Biochemist: The target is a STAS domain-containing protein: MTAFELPAIIDLDAIDAIRDRLADALEEGSVTVSGAGVERVSTNGLLLLVSAAETARRNHFEFAIATPSAAMGAAIERLGLSAQFSGMMRQ

The starting minibinder is: SNAPTLEELKRIEKAKGYIELLAELYPSVRKEKGDEAAKEFALKGIKELYEKFKSVDKKGFKKSLEEFLEVIKEKFPDDYEELKKMVESLQ

Backbone model:
């Protein structure tokens, strides 16, 4: 199992690096990321995380977001993505 | 689920993969928060991508948007009429 922290700002500038790192990690096993430091996340940043969960599912691994920040939770709720994230969120 | 994996996002033209995810998640957002929220969800995602890709691959971006609109037209034709106008105003 691999773990690392999501950056404070998740926008299109950050997404490619996060995607590549998650893809590599999810080839090898289950991944948990920390959302505690996230101050802002864009719509496409949240879509990237949905794609990470799908990748884990197809590889028969798990993807989880530990300690999601209030900002991340608010963005998920505001955009109507609560159903997509409910299974991956860990308090 | 038909959501793209992280590897598919890496191989697909960057905007196209995220636009396909918007189309895939649109019915769920609509069910959770209603049609106005679903249109806002899609528009926010599209606006972010437009700002990043408008000077790099405008033709490919336009084609991906047309494909997105066709998916919405098939399932939610009233939503499609409003979304088409909103998307056209970006270009």
């Amino acid at each position: 199992m691999t773990a690392f922290e999501l950056p404070a700002i998740i926008d299109l500038d950050a997404i490619d690096a996060i995607r590549d790192r998650l893809a590599d990690a999810l080839e090898e096993g289950s991944v948990t990321v920390s959302g505690a430091g996230v101050e802002r996340v864009s719509t496409n940043g949240l879509l990237l995380l949905v794609s990470a969960a799908e990748t884990a599912r197809r590889n028969h691994f798990e993807f989880a977001i530990a300690t999601p920040s209030a900002a991340m939770g608010a963005a998920i709720e505001r955009l109507g993505l609560s159903a997509q994230f409910s299974g991956m969120m860990r308090q | 689920s038909n959501a793209p994996t992280l590897e598919e996002l890496k191989r697909i033209e960057k905007a196209k993969g995220y636009i396909e995810l918007l189309a895939e998640l649109y019915p769920s957002v609509r069910k959770e928060k209603g049609d106005e929220a679903a249109k806002e969800f899609a528009l926010k995602g599209i606006k972010e991508l437009y700002e990043k890709f408008k000077s790099v691959d405008k033709k490919g971006f336009k084609k991906s948007l047309e494909e997105f609109l066709e998916v919405i037209k098939e399932k939610f034709p009233d939503d499609y009429e409003e979304l088409k106008k909103m998307v056209e105003s970006l270009q």

Structural biologist: All structures and binding effects here are computed predictions, not measurements.

Biochemist: The first trial is E32->K/L49->E. Binder E32 touches target G80 and hydrogen-bonds to S82 and A83, while L49 rests against target L12 and N44. Is this pair expected to enhance or reduce affinity?

Structural biologist: It is expected to reduce it. No reliable complex emerges. Placing a charge beside the target's nonpolar L12 may be costly, but the mutations' effects cannot be separated.

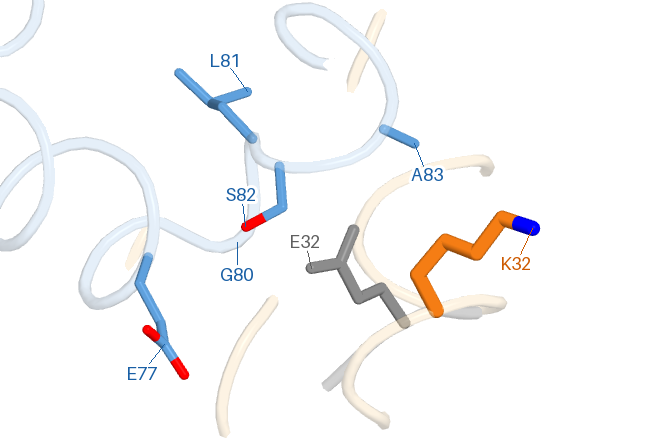
E32->K near target E77, G80 and S82, with the old side chain gray, the new one orange and target residues blue. Here and below, any dashes link polar atoms that lie close in one sampled model; some don't hold up in repeat predictions, and the text doesn't count them.

Biochemist: In binder helix 3, E48 hydrogen-bonds to target S42 and N44, and K52 to the backbone of target L12. Does E48->D/K52->R improve or worsen binding?

Structural biologist: It is predicted to worsen it, leaving the binder's placement uncertain. Both charges are preserved, so side-chain reach and shape probably matter.

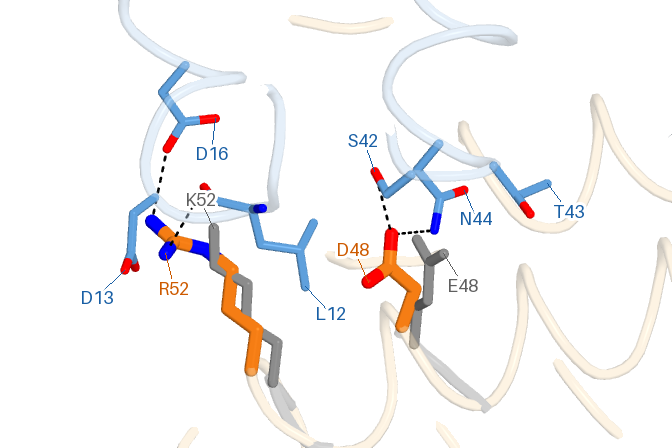
E48->D/K52->R near target L12, S42 and N44.

Biochemist: Binder K44, in helix 3, sits near target R78. Does the K44->E variant hold on more tightly?

Structural biologist: Yes, far more tightly in the model. E44 forms a salt bridge with target R78, plausibly turning repulsion into attraction, although binder K33 loses its hydrogen bond to target E77's backbone. This becomes the reference, the design that subsequent mutations build on and are compared with.

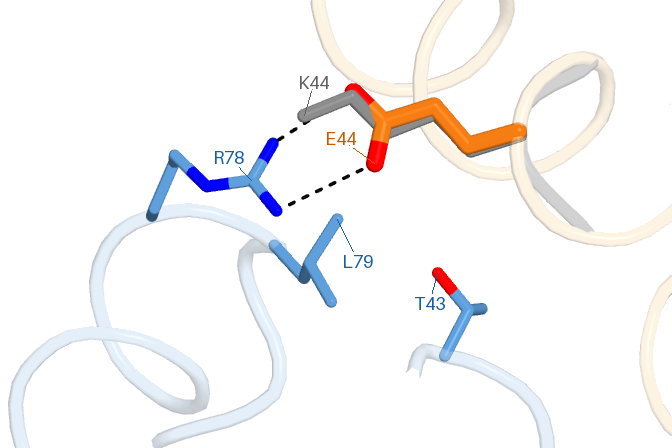
K44->E near target T43, R78 and L79.

Biochemist: Next door, binder G45 hydrogen-bonds through its backbone to target N44. Does G45->K leave binding intact?

Structural biologist: No, it severely impairs predicted binding, and no dependable pose results. Glycine probably lets helix 3 approach the target too closely for lysine to fit.

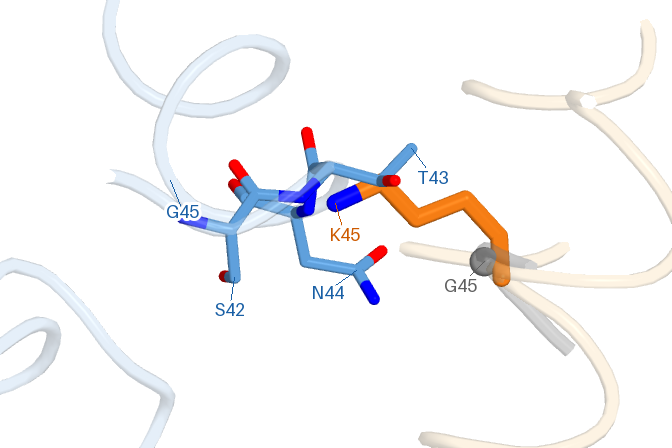
G45->K laid onto the earlier design's pose, near target S42, T43 and N44.

Biochemist: Binder K31, in helix 2, has no consistent partner, while K52 touches target L12 and bonds to its backbone. Would ordering K31->N/K52->L give me a better binder?

Structural biologist: No, a worse one is expected. Neither new residue keeps a steady target contact. Losing the hold on target L12 is a plausible cause, though the helix 2 mutation may contribute.

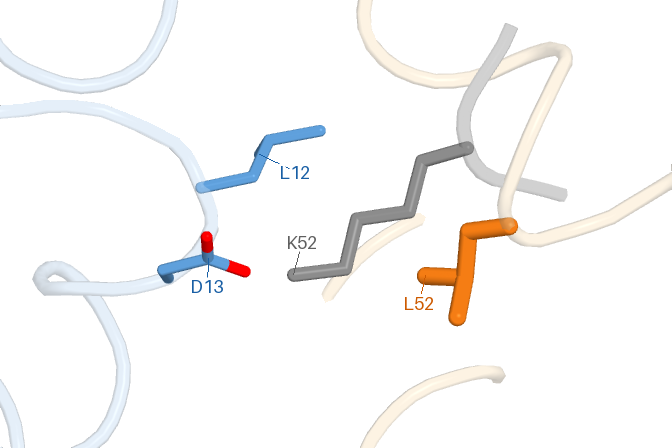
K52->L near target L12 and D13.

Biochemist: Binder F41, in helix 3, nestles among target T43, L47, L79 and L81. Predict the direction in which F41->R shifts affinity.

Structural biologist: Downward; predicted affinity drops sharply. The binder has no convincing placement, probably because this leucine-rich patch suits an aromatic ring much better than a charge.

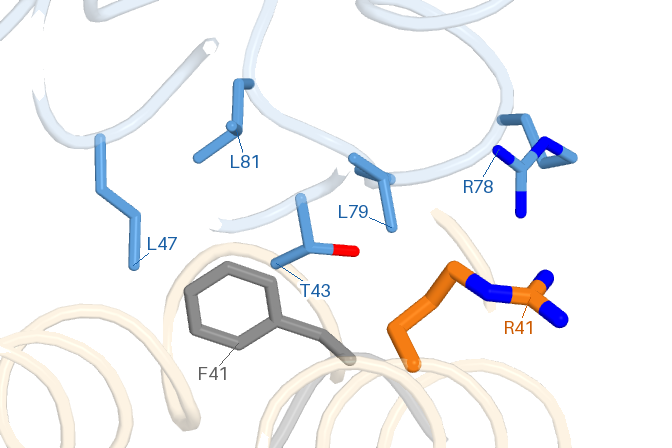
F41->R near target T43, L47, L79 and L81.

Biochemist: Binder E48 lies against target L12 and hydrogen-bonds to S42 and N44. Is E48->L expected to enhance or reduce affinity?

Structural biologist: It is expected to reduce it greatly, with the bound arrangement unresolved. Leucine offers nonpolar surface, but its side chain cannot make those hydrogen bonds, which likely explains the loss.

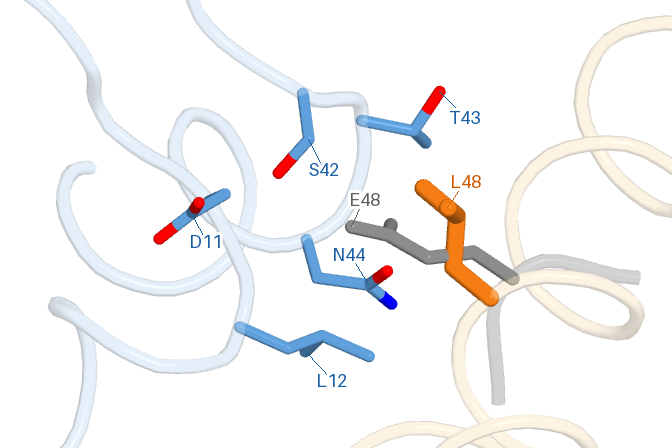
E48->L near target L12, S42 and N44.

Biochemist: In binder helix 2, Y18 touches target N44 and L47, while K33 salt-bridges to target E77 and touches G80. Can you tell me whether Y18->H/K33->N improves or worsens binding?

Structural biologist: It worsens predicted binding substantially, and no trustworthy complex appears. The smaller ring may cover less of target L47, and asparagine cannot form the salt bridge; either could matter.

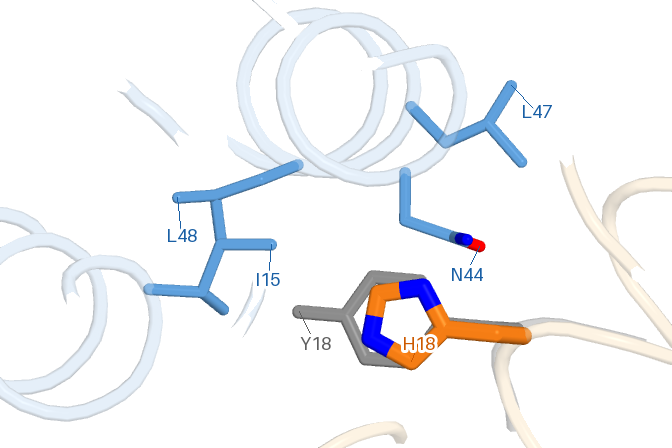
Y18->H near target N44, L47 and L48.

Biochemist: Binder K33 pairs with target E77, and binder K52 contacts target L12. Does the K33->E/K52->L variant hold on more tightly?

Structural biologist: Seemingly not; its modelled grip loosens drastically, and its position is uncertain. Glutamate may repel target E77, while leucine gives up lysine's hydrogen bond.

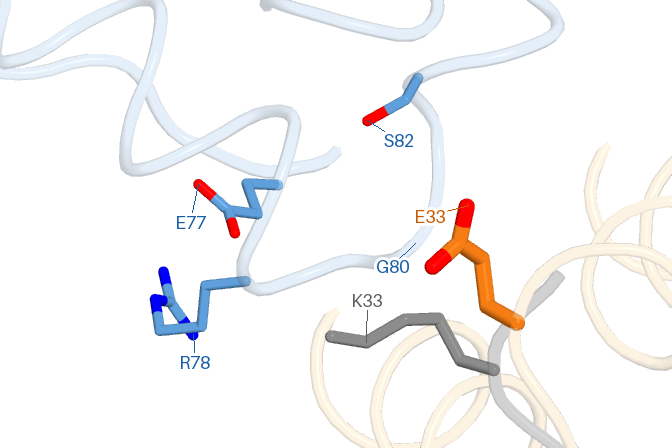
K33->E near target E77, R78 and G80.

Biochemist: Does K33->H alone, replacing the binder lysine that meets target E77 and G80, leave binding intact?

Structural biologist: No, predicted binding suffers badly. H33 still touches target G80 and hydrogen-bonds to its backbone, but the salt bridge disappears. Binder L25 and E32 also lose their packing against target Q84 and G80, respectively. A shorter, mostly neutral histidine apparently cannot replace lysine's reach and charge.

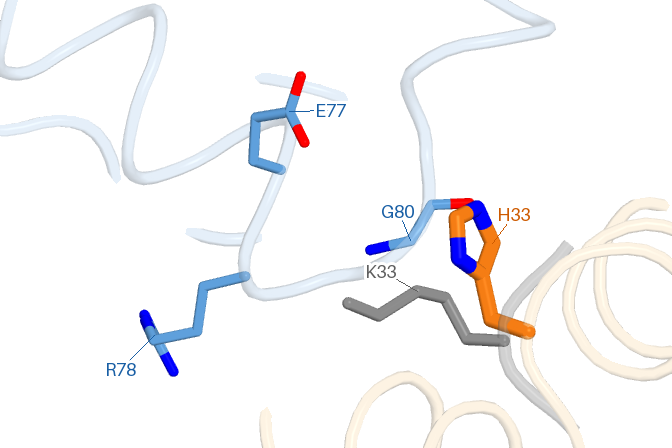
K33->H near target E77, R78 and G80.

Biochemist: Binder E20, in helix 2, makes no lasting target contact, and G45 bonds to target N44. Would ordering E20->L/G45->K give me a better binder?

Structural biologist: No, a far worse one is predicted, without a credible pose. G45->K is very damaging alone, so crowding there could suffice to explain this.

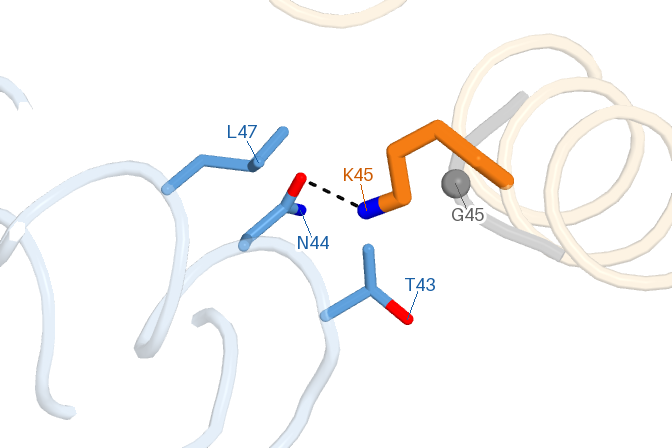
G45->K near target T43, N44 and L47.

Biochemist: Binder E48 bonds to target S42 and to both the side chain and backbone of target N44. Which way does E48->Q shift affinity?

Structural biologist: Steeply downward, by prediction. Q48 keeps only a hydrogen bond to target N44. Glutamine is about the same size, so the network probably needs a charged carboxylate, with both oxygens accepting hydrogen bonds.

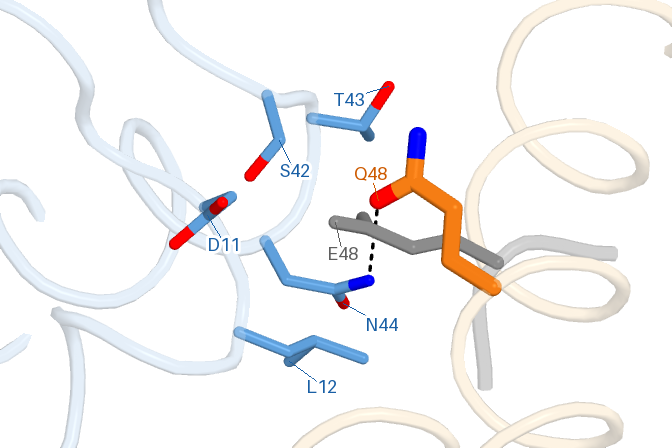
E48->Q near target L12, S42 and N44.

Biochemist: Is G45->Y, at the binder's backbone contact with target N44, expected to enhance or reduce affinity?

Structural biologist: A large reduction is expected. The model cannot place the binder reliably, suggesting that an aromatic ring has no room here either.

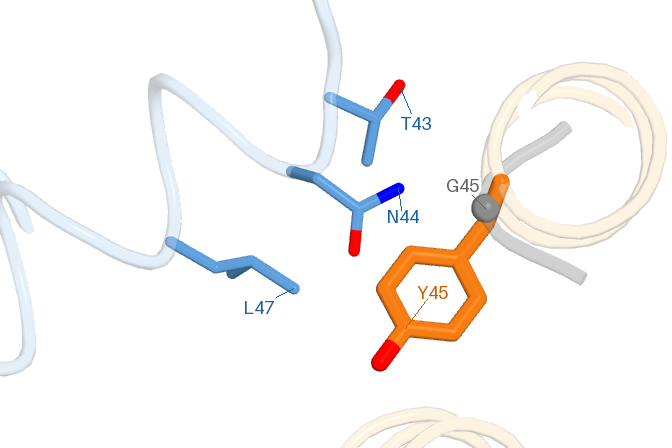
G45->Y near target T43, N44 and L47.

Biochemist: Does E48->Y, where the binder meets target L12, S42 and N44, improve or worsen binding?

Structural biologist: It greatly worsens computed binding, leaving no clear docking arrangement. Tyrosine's bulky ring and neutral hydroxyl are probably poor substitutes for the carboxylate.

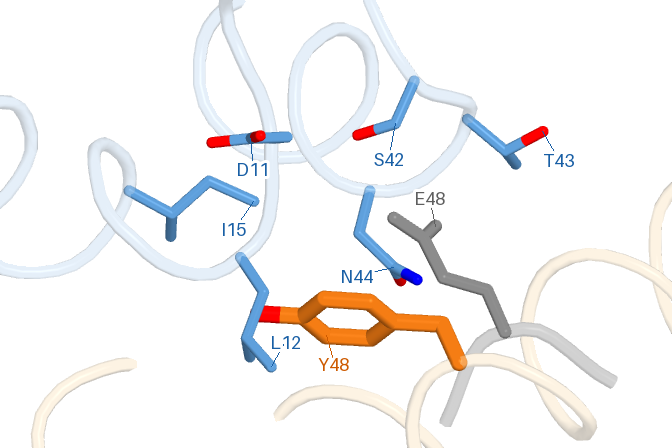
E48->Y near target L12, S42 and N44.

Biochemist: In binder helix 2, L22 touches target L47. Binder E32 lies near target E77, touches G80 and hydrogen-bonds to S82 and A83. Does the L22->I/E32->L variant hold on more tightly?

Structural biologist: Seemingly yes; predicted binding improves, and this becomes the reference. I22 still meets target L47, and L32 keeps target G80 while giving up the hydrogen bonds. Binder K33 regains its bond to target E77's backbone. Removing a negative charge near that glutamate may help, but neither mutation is tested alone.

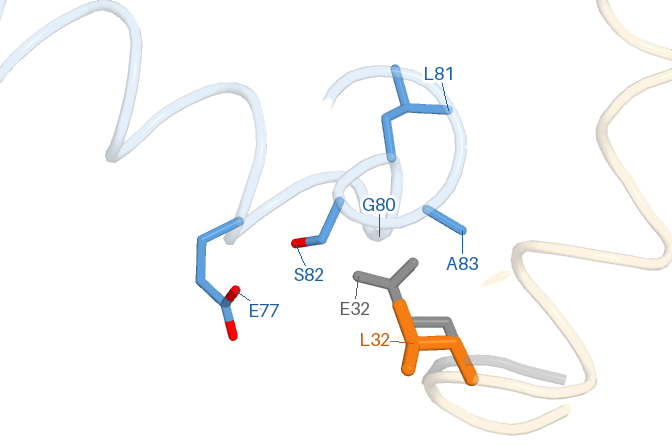
E32->L near target E77, G80, S82 and A83.

Biochemist: Does G45->N, where the binder backbone bonds to target N44, leave binding intact?

Structural biologist: No, it heavily impairs modelled binding, and the pose is unsettled. Even this modest polar side chain seems too large.

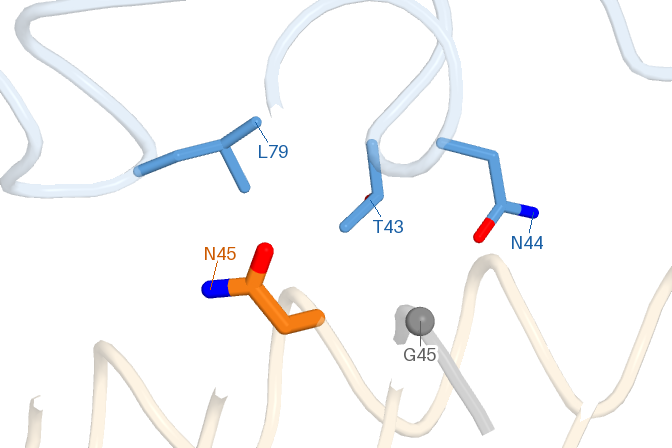
G45->N near target T43, N44 and L79.

Biochemist: P4, in the binder's N-terminal loop, makes a backbone hydrogen bond to target S51. Would ordering P4->T give me a better binder than I have now?

Structural biologist: Yes, a far better one is predicted, and it becomes the reference. T4 itself has no stable target contact, but binder T5 gains a backbone hydrogen bond to target N59, L6 meets target E27, and E8 meets target E54. Binder K10 and K14 lose salt bridges to target D20 and D16, and binder K33 loses its bond to target E77's backbone. Removing proline's constraint may let the N-terminal segment settle differently along the target.

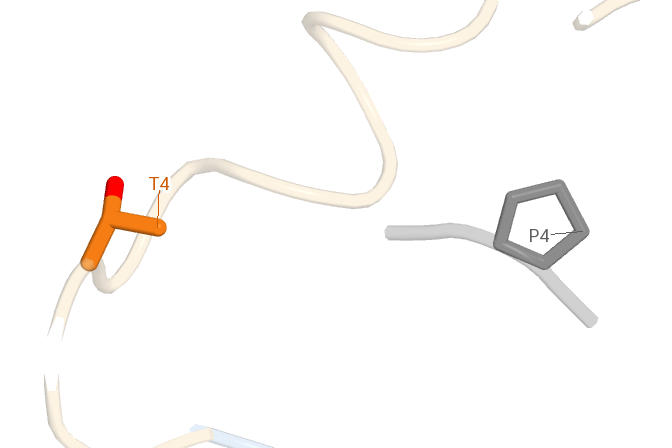
P4->T with the old binder laid onto the new pose and no target residue close enough to draw.

Biochemist: Binder E8, in helix 1, leans on target E54 and salt-bridges to R58. Predict the direction in which E8->L shifts affinity.

Structural biologist: Downward; affinity is expected to drop. L8 touches both target residues but lacks the salt bridge. Binder T5, L6 and E13 also lose interactions with target N59, A23 and R19, respectively, suggesting that the charge pair helps position this segment.

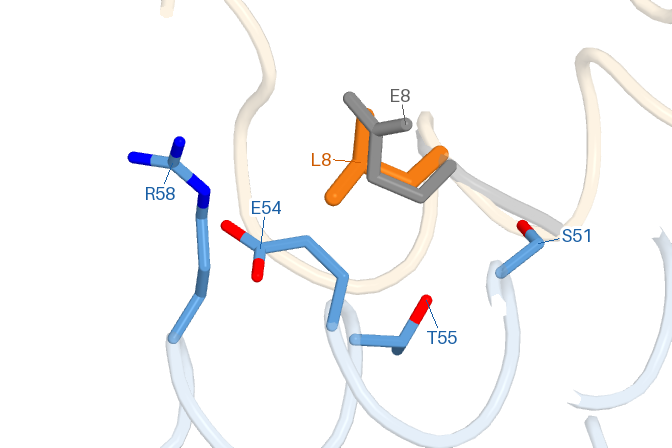
E8->L near target E54, T55 and R58.

Biochemist: Binder I12, also in helix 1, sits against target R19, L48 and S51, with a backbone hydrogen bond to that arginine. Is I12->V expected to enhance or reduce affinity?

Structural biologist: It is expected to do neither, so the reference stays. V12 retains only target S51. Binder Y18 gains contact with target L47, and E48 trades a bond to target L12's backbone for one to N44's. These shifts may compensate, though the contacts do not clearly explain the tie.

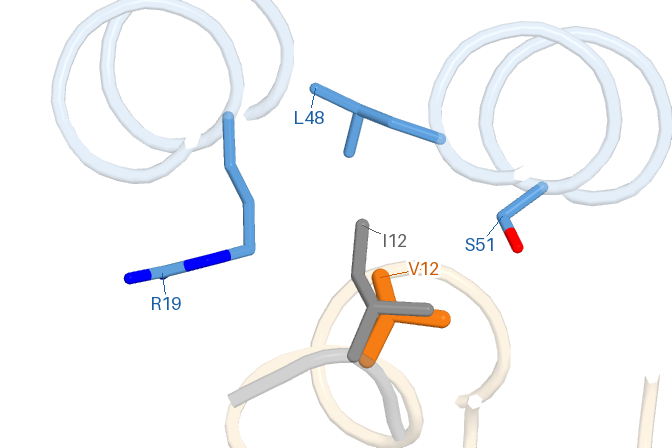
I12->V near target R19, L48 and S51.

Biochemist: Which design ranks best overall?

Structural biologist: The one carrying P4->T/L22->I/E32->L/K44->E, predicted to bind far better than the start: SNATTLEELKRIEKAKGYIELIAELYPSVRKLKGDEAAKEFALEGIKELYEKFKSVDKKGFKKSLEEFLEVIKEKFPDDYEELKKMVESLQ

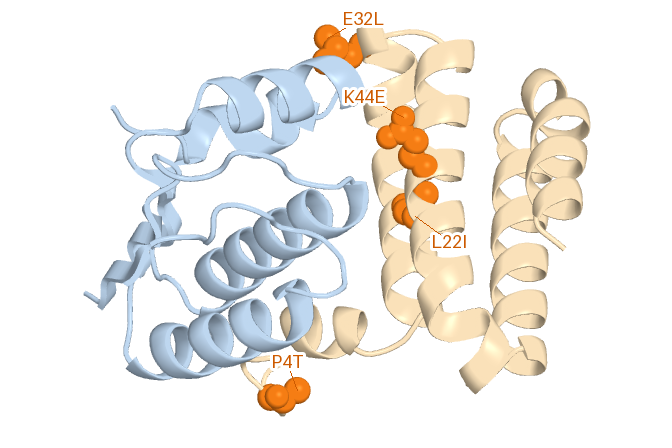
The final complex, with the target pale blue, the binder pale orange and side chains that differ from the start as orange spheres.

Biochemist: What does this target want from a binder?

Structural biologist: On binder helix 3, the predictions favor phenylalanine at 41 against the target's leucine patch, glutamate at 44 facing target R78, glycine at 45 for close approach, and glutamate at 48 for target S42 and N44. Binder L49 and K52 cover target L12, though they are only tested in paired mutations.

On helix 2, they favor lysine at 33 opposite target E77, with nonpolar residues against target L47 and G80; binder I22 and L32 are supported only together. Near the N-terminus, threonine is preferred to proline at 4, and glutamate at 8 pairs with target R58. Binder L9, never varied, nestles among target L22, A23 and A52, while binder position 12 accepts isoleucine or valine.

The predictions argue against adding a side chain at binder position 45, putting positive charge at 41 or 44, removing it at 33, or replacing E48, even with something as similar as glutamine.